Client: The target is an archaeal DUF302 domain-containing protein: MVNVNSFLVDWTIRFLENKDAIRKEIVNIEKNVSGFDFAVHYMDKVKYFIIVSILVDRLFNEIKNEDYIGFITLNNLANIRFTVSNWKRLIGFKSLNIFFVNPFSSLNKVWTINPYTHDKICDKTSLELGLKSIAQMVESIGMEELNNKIKLLKEESVL

The starting nanobody is: EVQLQASGGGLVQAGGSLRLSCAASGRTDSSFNMAWFRQAPGKEREFVTAIIPSLGKASYTDSVKGRFTISRDNAKNTVYLEMNSLKPEDTAVYYCATSLDPDGFNVFDDKEYAYWGQGTQVTVSS

In silico complex, binder last:
């Protein structure tokens, strides 16, 4: 049995550490913190991350801390449509980022949006088209394909 | 770390123009947000403008739209603020700042910015 959540936690932590290669500002990363999958500690700030491979409405009712929150979700049409359909709620969380990921993309592997900032800067009349266009920079992936590719990766590392 | 040096301030008559510069050195590149904030005497520091590489866009507070332009020279790690049609209300100390990481969460909040320049005074006479 492959643990998709654990894989995405470790993969995302590595992704964030790589993005920090120049600044080197991350002090510590702590797993399983206060209902989040992990927290990234800086000198004066903490960013909290939750793996939500499939975005669902009830998730917003479970957010306990809104300072700096990152949702890690799969890059696919269903999650993009959820984001568009819930846009008015999402923009109420000023420090919420959504990371659309595909660890196995042959293109870029992540794109990120802060809905609050995007809403203030970008034209709302083409929101869905704009998000779909950005999402094409990352190959689409669903849960079944992700699970299968994780299994294959682990089998190859044994060999 | 990152050091920011803001310059280019001065005294100018209303309707005039100034160009501010912010030179960055240290652990930085073109992926980080760069912003200008300003603080008038007796007021809180306020957002003016930012370059947001992840969006490929710049943002401006409403009071400066159409008058101010932010730009970046990546080879020099320097950000510029072209200020035209200046008004007495633009009088302030202008601070440049850069984000903690490339994905800055709320680009309008000064808490998203880890490194700050010393500021440069802009005075617009009536």
């Amino acid at each position: 049995m492959v643990n998709v959540n654990s894989f995405l936690v470790d993969w995302t932590i590595r992704f964030l550490e790589n993005k920090d290669a120049i600044r080197k500002e991350i002090v510590n990363i702590e797993k399983n913190v206060s209902g989040f999958d992990f927290a990234v500690h800086y000198m004066d700030k903490v960013k909290y991350f939750i793996i939500v491979s499939i975005l669902v409405d009830r998730l917003f009712n479970e957010i306990k801390n809104e300072d700096y929150i990152g949702f890690i979700t799969l890059n696919n049409l269903a999650n993009i449509r959820f984001t568009v359909s819930n846009w008015k709620r999402l923009i109420g969380f000023k420090s919420l980022n959504i990371f659309f990921v595909n660890p196995f993309s042959s293109l870029n592997k992540v794109w990120t949006i802060n809905p609050y900032t995007h809403d203030k800067i970008c034209d709302k009349t083409s929101l869905e088209l704009g998000l779909k266009s950005i999402a094409q920079m990352v190959e689409s992936i669903g849960m079944e394909e992700l699970n299968n590719k994780i299994k294959l990766l682990k089998e190859e590392s044994v060999l | 770390e990152v050091q920011l040096q803001a310059s280019g301030g001065g005294l100018v008559q209303a309707g005039g123009s100034l160009r501010l510069s912010c030179a960055a050195s240290g652990r930085t590149d073109s992926s980080f947000n760069m912003a200008w904030f300003r603080q008038a005497p007796g007021k809180e520091r306020e957002f003016v403008t930012a370059i947001i590489p992840s969006l490929g866009k710049a943002s401006y507070t409403d009071s400066v739209k159409g008058r101010f332009t932010i730009s970046r020279d990546n080879a020099k790690n320097t950000v510029y603020l072209e200020m035209n049609s200046l008004k007495p209300e633009d009088t302030a100390v202008y601070y440049c700042a850069t984000s903690l990481d490339p994905d800055g969460f709320n680009v309008f909040d000064d808490k998203e910015y880890a490194y700050w320049g010393q500021g440069t005074q802009v005075t617009v006479s009536s």

Consultant: All structures and binding outcomes here are computed predictions, not measurements.

Client: Numbering sequentially along each chain, a quick sanity check on binder mutations G104N+V107I: gain, loss, or wash?

Consultant: A predicted loss. In CDR3, position 104 goes from grazing target N97 to grazing K47, while I107 rests on target T117 as valine does. The pose shifts, and binder R27 loses its hold on target I22 and R23, which may be the cost.

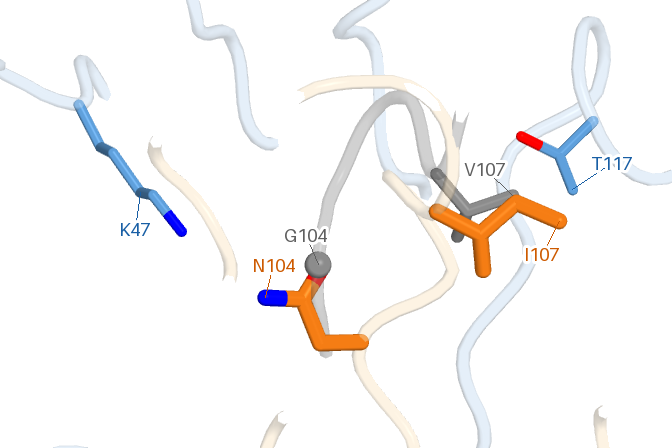
G104N+V107I near target K47 and T117, with old side chains gray, new ones orange and target residues blue. These views use one predicted model apiece and draw its polar contacts as dashes; some don't hold up in repeat predictions, and the text doesn't count them.

Client: If the binder carried T28W+K111D, would binding get stronger?

Consultant: No, it is predicted to weaken sharply. In the template, CDR1's T28 hydrogen-bonds to target R23, and CDR3's K111 makes a backbone hydrogen bond to target K45. The variant has no reliable pose, leaving the cause open.

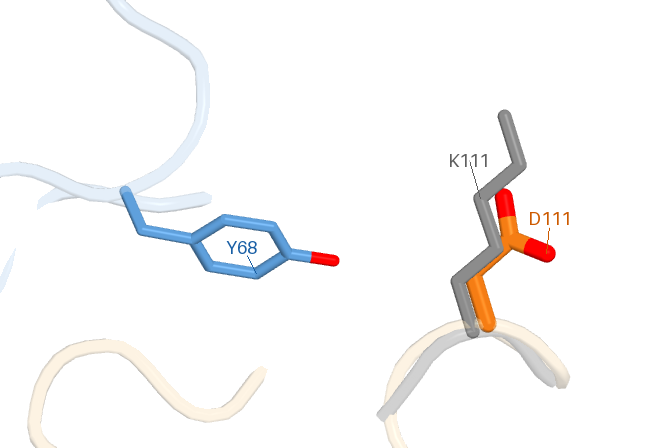
K111D overlaid on the template's pose, near target Y68.

Client: Is R27N+L100I+F105I+F108P something I'd regret ordering?

Consultant: Probably; modelled binding gets far worse. The template's R27 lies against target I22 and R23, and its L100 against target E25, Y42 and K45. Its two phenylalanines cover target patches around Y68 and Y116. No trustworthy pose emerges; proline might distort CDR3, but no mutation is isolated.

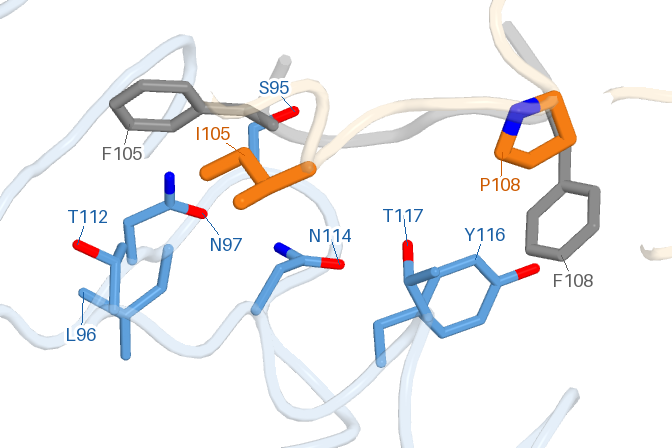
F105I+F108P on the template's pose, near target S95, N97, Y116 and T117.

Client: Is the P102W+K111W variant going to bind worse?

Consultant: Yes, worse, by prediction. Binder W102 extends proline's contact with target K19 to F15 and F99, and binder W111 adds packing on target D44, K45 and Y68. However, contacts with target I22 and R23 are lost, suggesting the bulky rings fit at CDR1's expense.

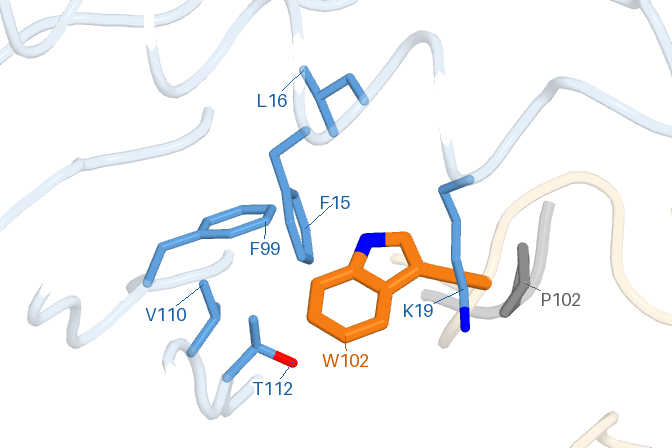
P102W among target F15, L16, K19 and F99.

Client: Gain, loss, or wash for S99D+L100D+D103S+F105G?

Consultant: A computed gain, making this the template. Within CDR3, D99 keeps the backbone bond to target R23, while D100 forms salt bridges with target K45 and K47 that leucine cannot, despite nearby target D44. Position 103 exchanges a salt bridge with target K19 for packing on F99. Binder G105 gives up the ring's broad packing and moves its backbone bond from target N114 to T117. Pairing the lysines plausibly helps, though the mutations share the credit.

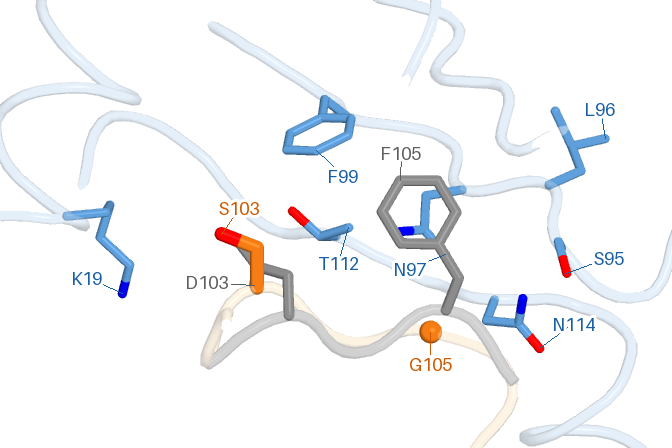
D103S+F105G near target K19, N97, F99 and N114.

Client: Would P102V+A114N strengthen binding?

Consultant: No, it is expected to weaken. Binder V102 leans on target K19, which proline now only brushes, and CDR3's N114 adds hydrogen bonds to target E25 and K45. But binder D100 loses its K45 bridge and approaches target D20 and E25, so repulsion may outweigh those additions.

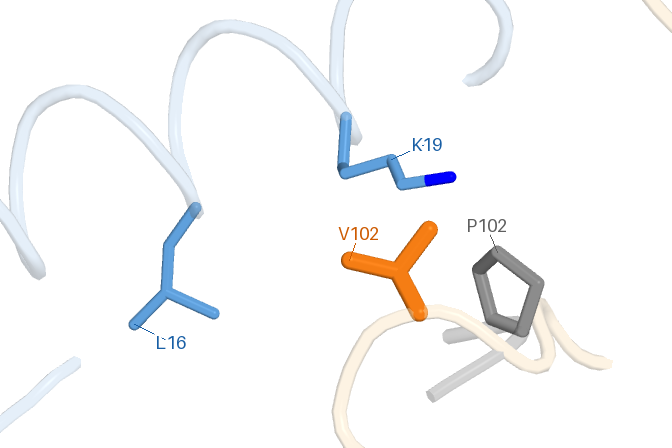
P102V beside target L16 and K19.

Client: Would I regret ordering D29F+V107I?

Consultant: Probably; predicted binding drops. CDR1's D29 touches target I22, whereas phenylalanine finds no steady partner, and binder R27 and F32 lose contacts too. Binder I107 merely repeats valine's interactions with target T117, so a loosened CDR1 is a possible explanation.

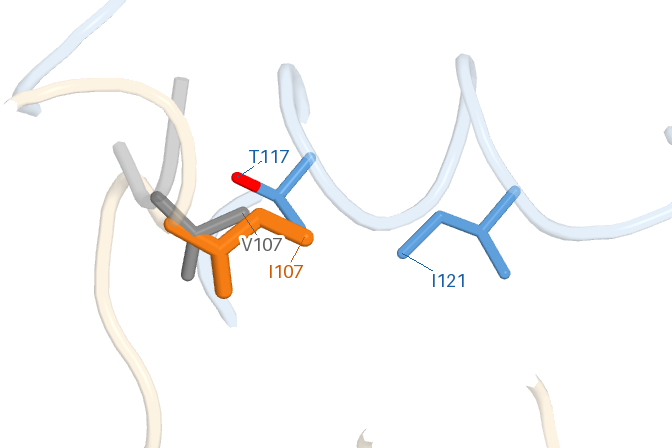
V107I beside target T117 and I121.

Client: Is P102V+Y115L going to bind worse?

Consultant: No, better in the predictions, and it becomes the template. This time binder V102 settles among target L16, I26, Y42 and F49, a hydrophobic pocket suited to a small branched side chain. Binder L115 gives up tyrosine's hydrogen bond and packing with target E25, only skimming R23. Since valine misses this pocket alongside A114N, releasing the tyrosine may let CDR3 reseat.

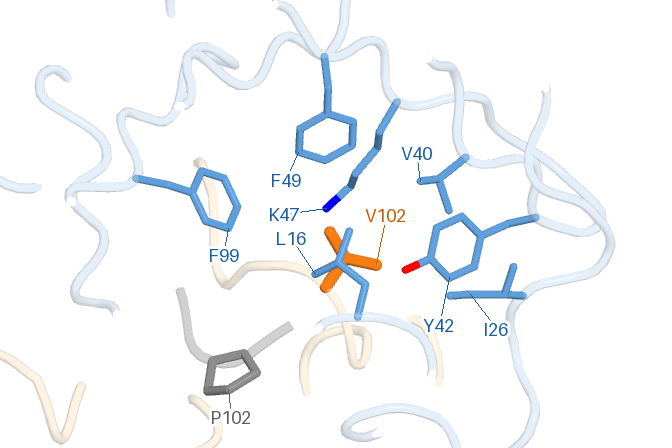
P102V among target L16, I26, Y42 and F49, with the old binder laid onto the new pose.

Client: Quick check on D101N+S103T+K111R+Y113P: gain, loss, or wash?

Consultant: A large predicted loss. The template's D101 forms a salt bridge with target R23, its S103 hydrogen-bonds to target K47 and N97, and its K111 and Y113 sit by target K45. Removing the charge or constraining CDR3 with proline could hurt, but there is no dependable pose to tell.

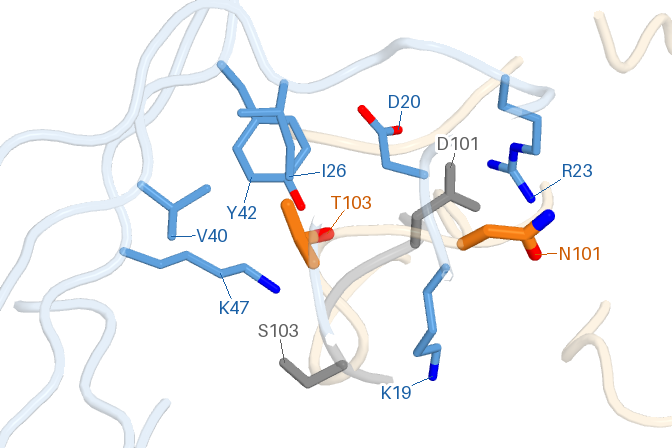
D101N+S103T on the template's pose, near target K19, D20, R23 and K47.

Client: If the binder carried G104N+A114N, would it hold more tightly?

Consultant: No, computed binding weakens. Both original residues make little contact. Binder N104 bonds to the backbone of target T112, and binder N114 to target E25 and K45. Meanwhile binder V102 loses target F49, so the new bonds may compromise the pocket fit.

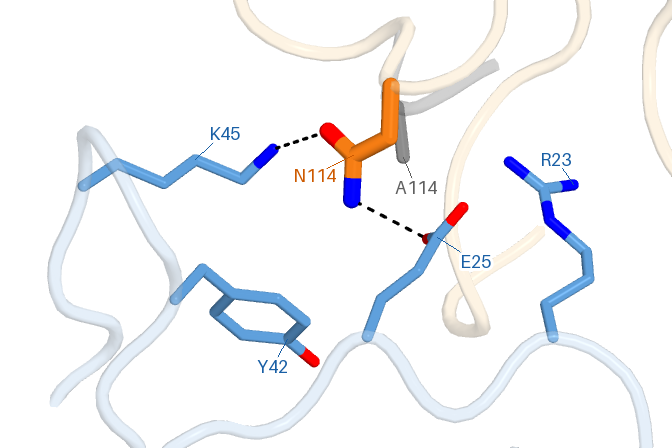
A114N near target R23, E25, Y42 and K45.

Client: Is L55K+D101Y+F108L+A114L an order I'd regret?

Consultant: Probably; expected binding falls steeply. CDR2's L55 normally nestles against target H118, I121 and C122, and binder F108 against target Y116, T117 and K120, while binder A114 hardly engages. With no credible pose, I can only infer that disturbing this packing and D101's bridge to target R23 is costly.

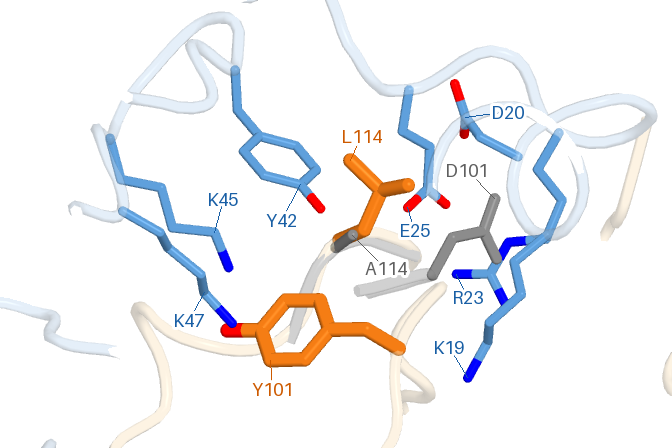
D101Y+A114L on the template's pose, near target K19, R23, E25 and K45.

Client: Will the F32N+A114N variant bind worse?

Consultant: No, it is predicted to bind better and becomes the template. CDR1's position 32 only grazes target R23 either way. Binder N114 again hydrogen-bonds to target E25 and K45, as an amide can donate to one and accept from the other. Binder D101 loses both a backbone bond and a like-charge approach to E25. Those same asparagine bonds appear in losing variants, so contacts don't fully explain this gain.

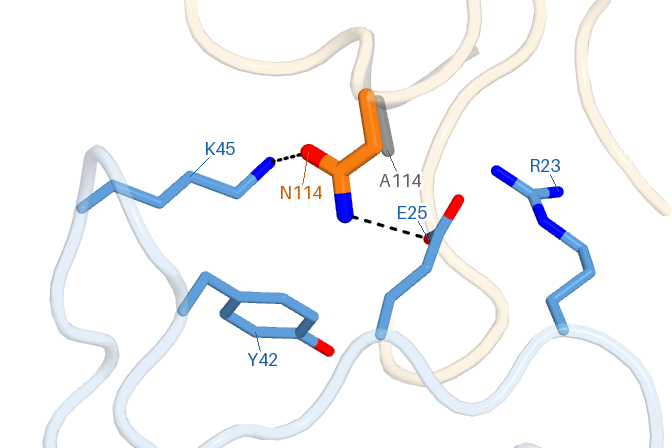
A114N with target R23, E25, Y42 and K45.

Client: And N32F+E112L: gain, loss, or wash?

Consultant: A heavy loss, as modelled. The restored F32 packs against target R23. In CDR3, L112 keeps contact with target Y68 but loses glutamate's salt bridge to K47 and backbone bond to K45. Binder D100 and D101 also lose bridges, suggesting that the charged network unravels.

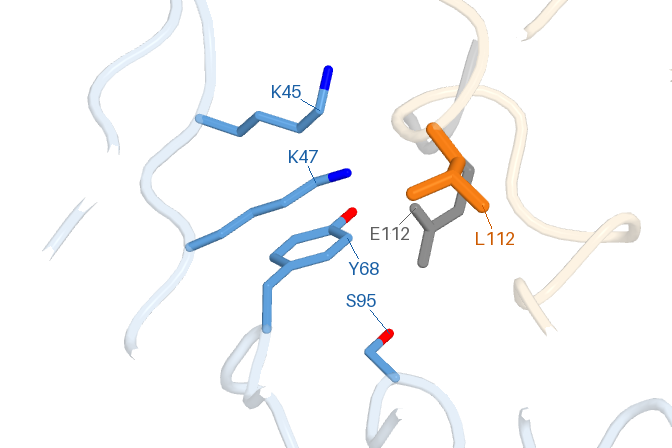
E112L near target K45, K47, Y68 and S95.

Client: Would binding get stronger with R27L+S59G+N106Q+V107D?

Consultant: No, the prediction is much weaker binding. Binder L27 lets go of target I22, and CDR2's G59 scarcely reaches target I121. Position 106 moves from target Y116 to T117 and I121, and position 107 from target T117 to N97. The whole pose differs, perhaps because aspartate suits valine's packing site poorly.

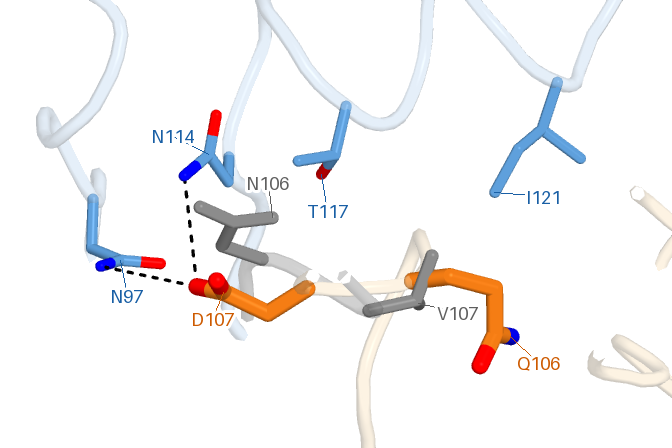
N106Q+V107D near target N97, T117 and I121, with the old binder laid onto the new pose.

Client: Would I regret N32I+D100E+S103T+F108L?

Consultant: Probably; computed binding is far worse. Binder N32 makes little contact, but D100 bridges target K45 and K47, binder S103 bonds to target K47 and N97, and binder F108 covers the target helix around T117. These sites may need an exact length and shape, though no convincing pose shows which matters.

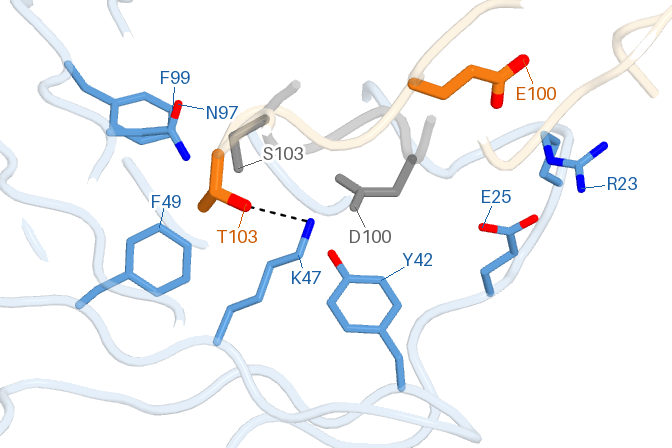
D100E+S103T near target Y42, K47, N97 and F99.

Client: Which design comes out best?

Consultant: The one carrying F32N+S99D+L100D+P102V+D103S+F105G+A114N+Y115L, with a confidently modelled interface and far better predicted binding than the start: EVQLQASGGGLVQAGGSLRLSCAASGRTDSSNNMAWFRQAPGKEREFVTAIIPSLGKASYTDSVKGRFTISRDNAKNTVYLEMNSLKPEDTAVYYCATDDDVSGGNVFDDKEYNLWGQGTQVTVSS

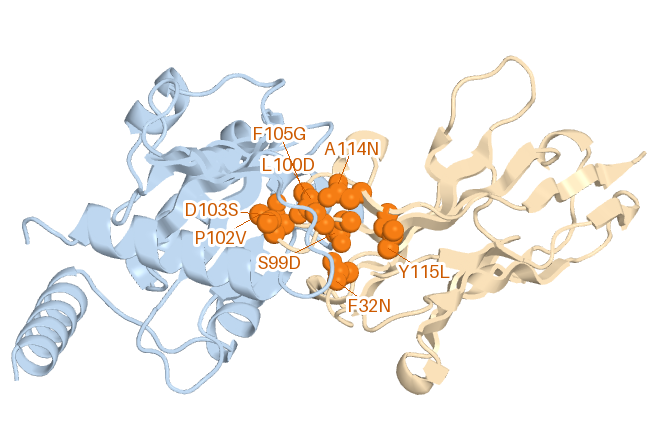
The final complex, target pale blue and binder pale orange, with side chains that differ from the start as orange spheres.

Client: So what does this target want from a binder?

Consultant: The predictions favor an acidic CDR3, with D100 and E112 facing target K45 and K47, and D101 facing target R23. They favor a compact hydrophobe at 102 for the target's L16, Y42 and F49 pocket, serine at 103 for target K47 and N97, and glycine at 105. Binder V107 and F108, with CDR2's L55, supply nonpolar packing along target Y116 to C122. Asparagine at binder 114 features in a gain only alongside F32N.

Variants that strip those acids, replace F108, put asparagine at 104, or introduce tryptophan or proline all fare worse in the predictions. Every mutation comes with others, so these preferences are inferences, and a new contact is best judged against what is lost elsewhere.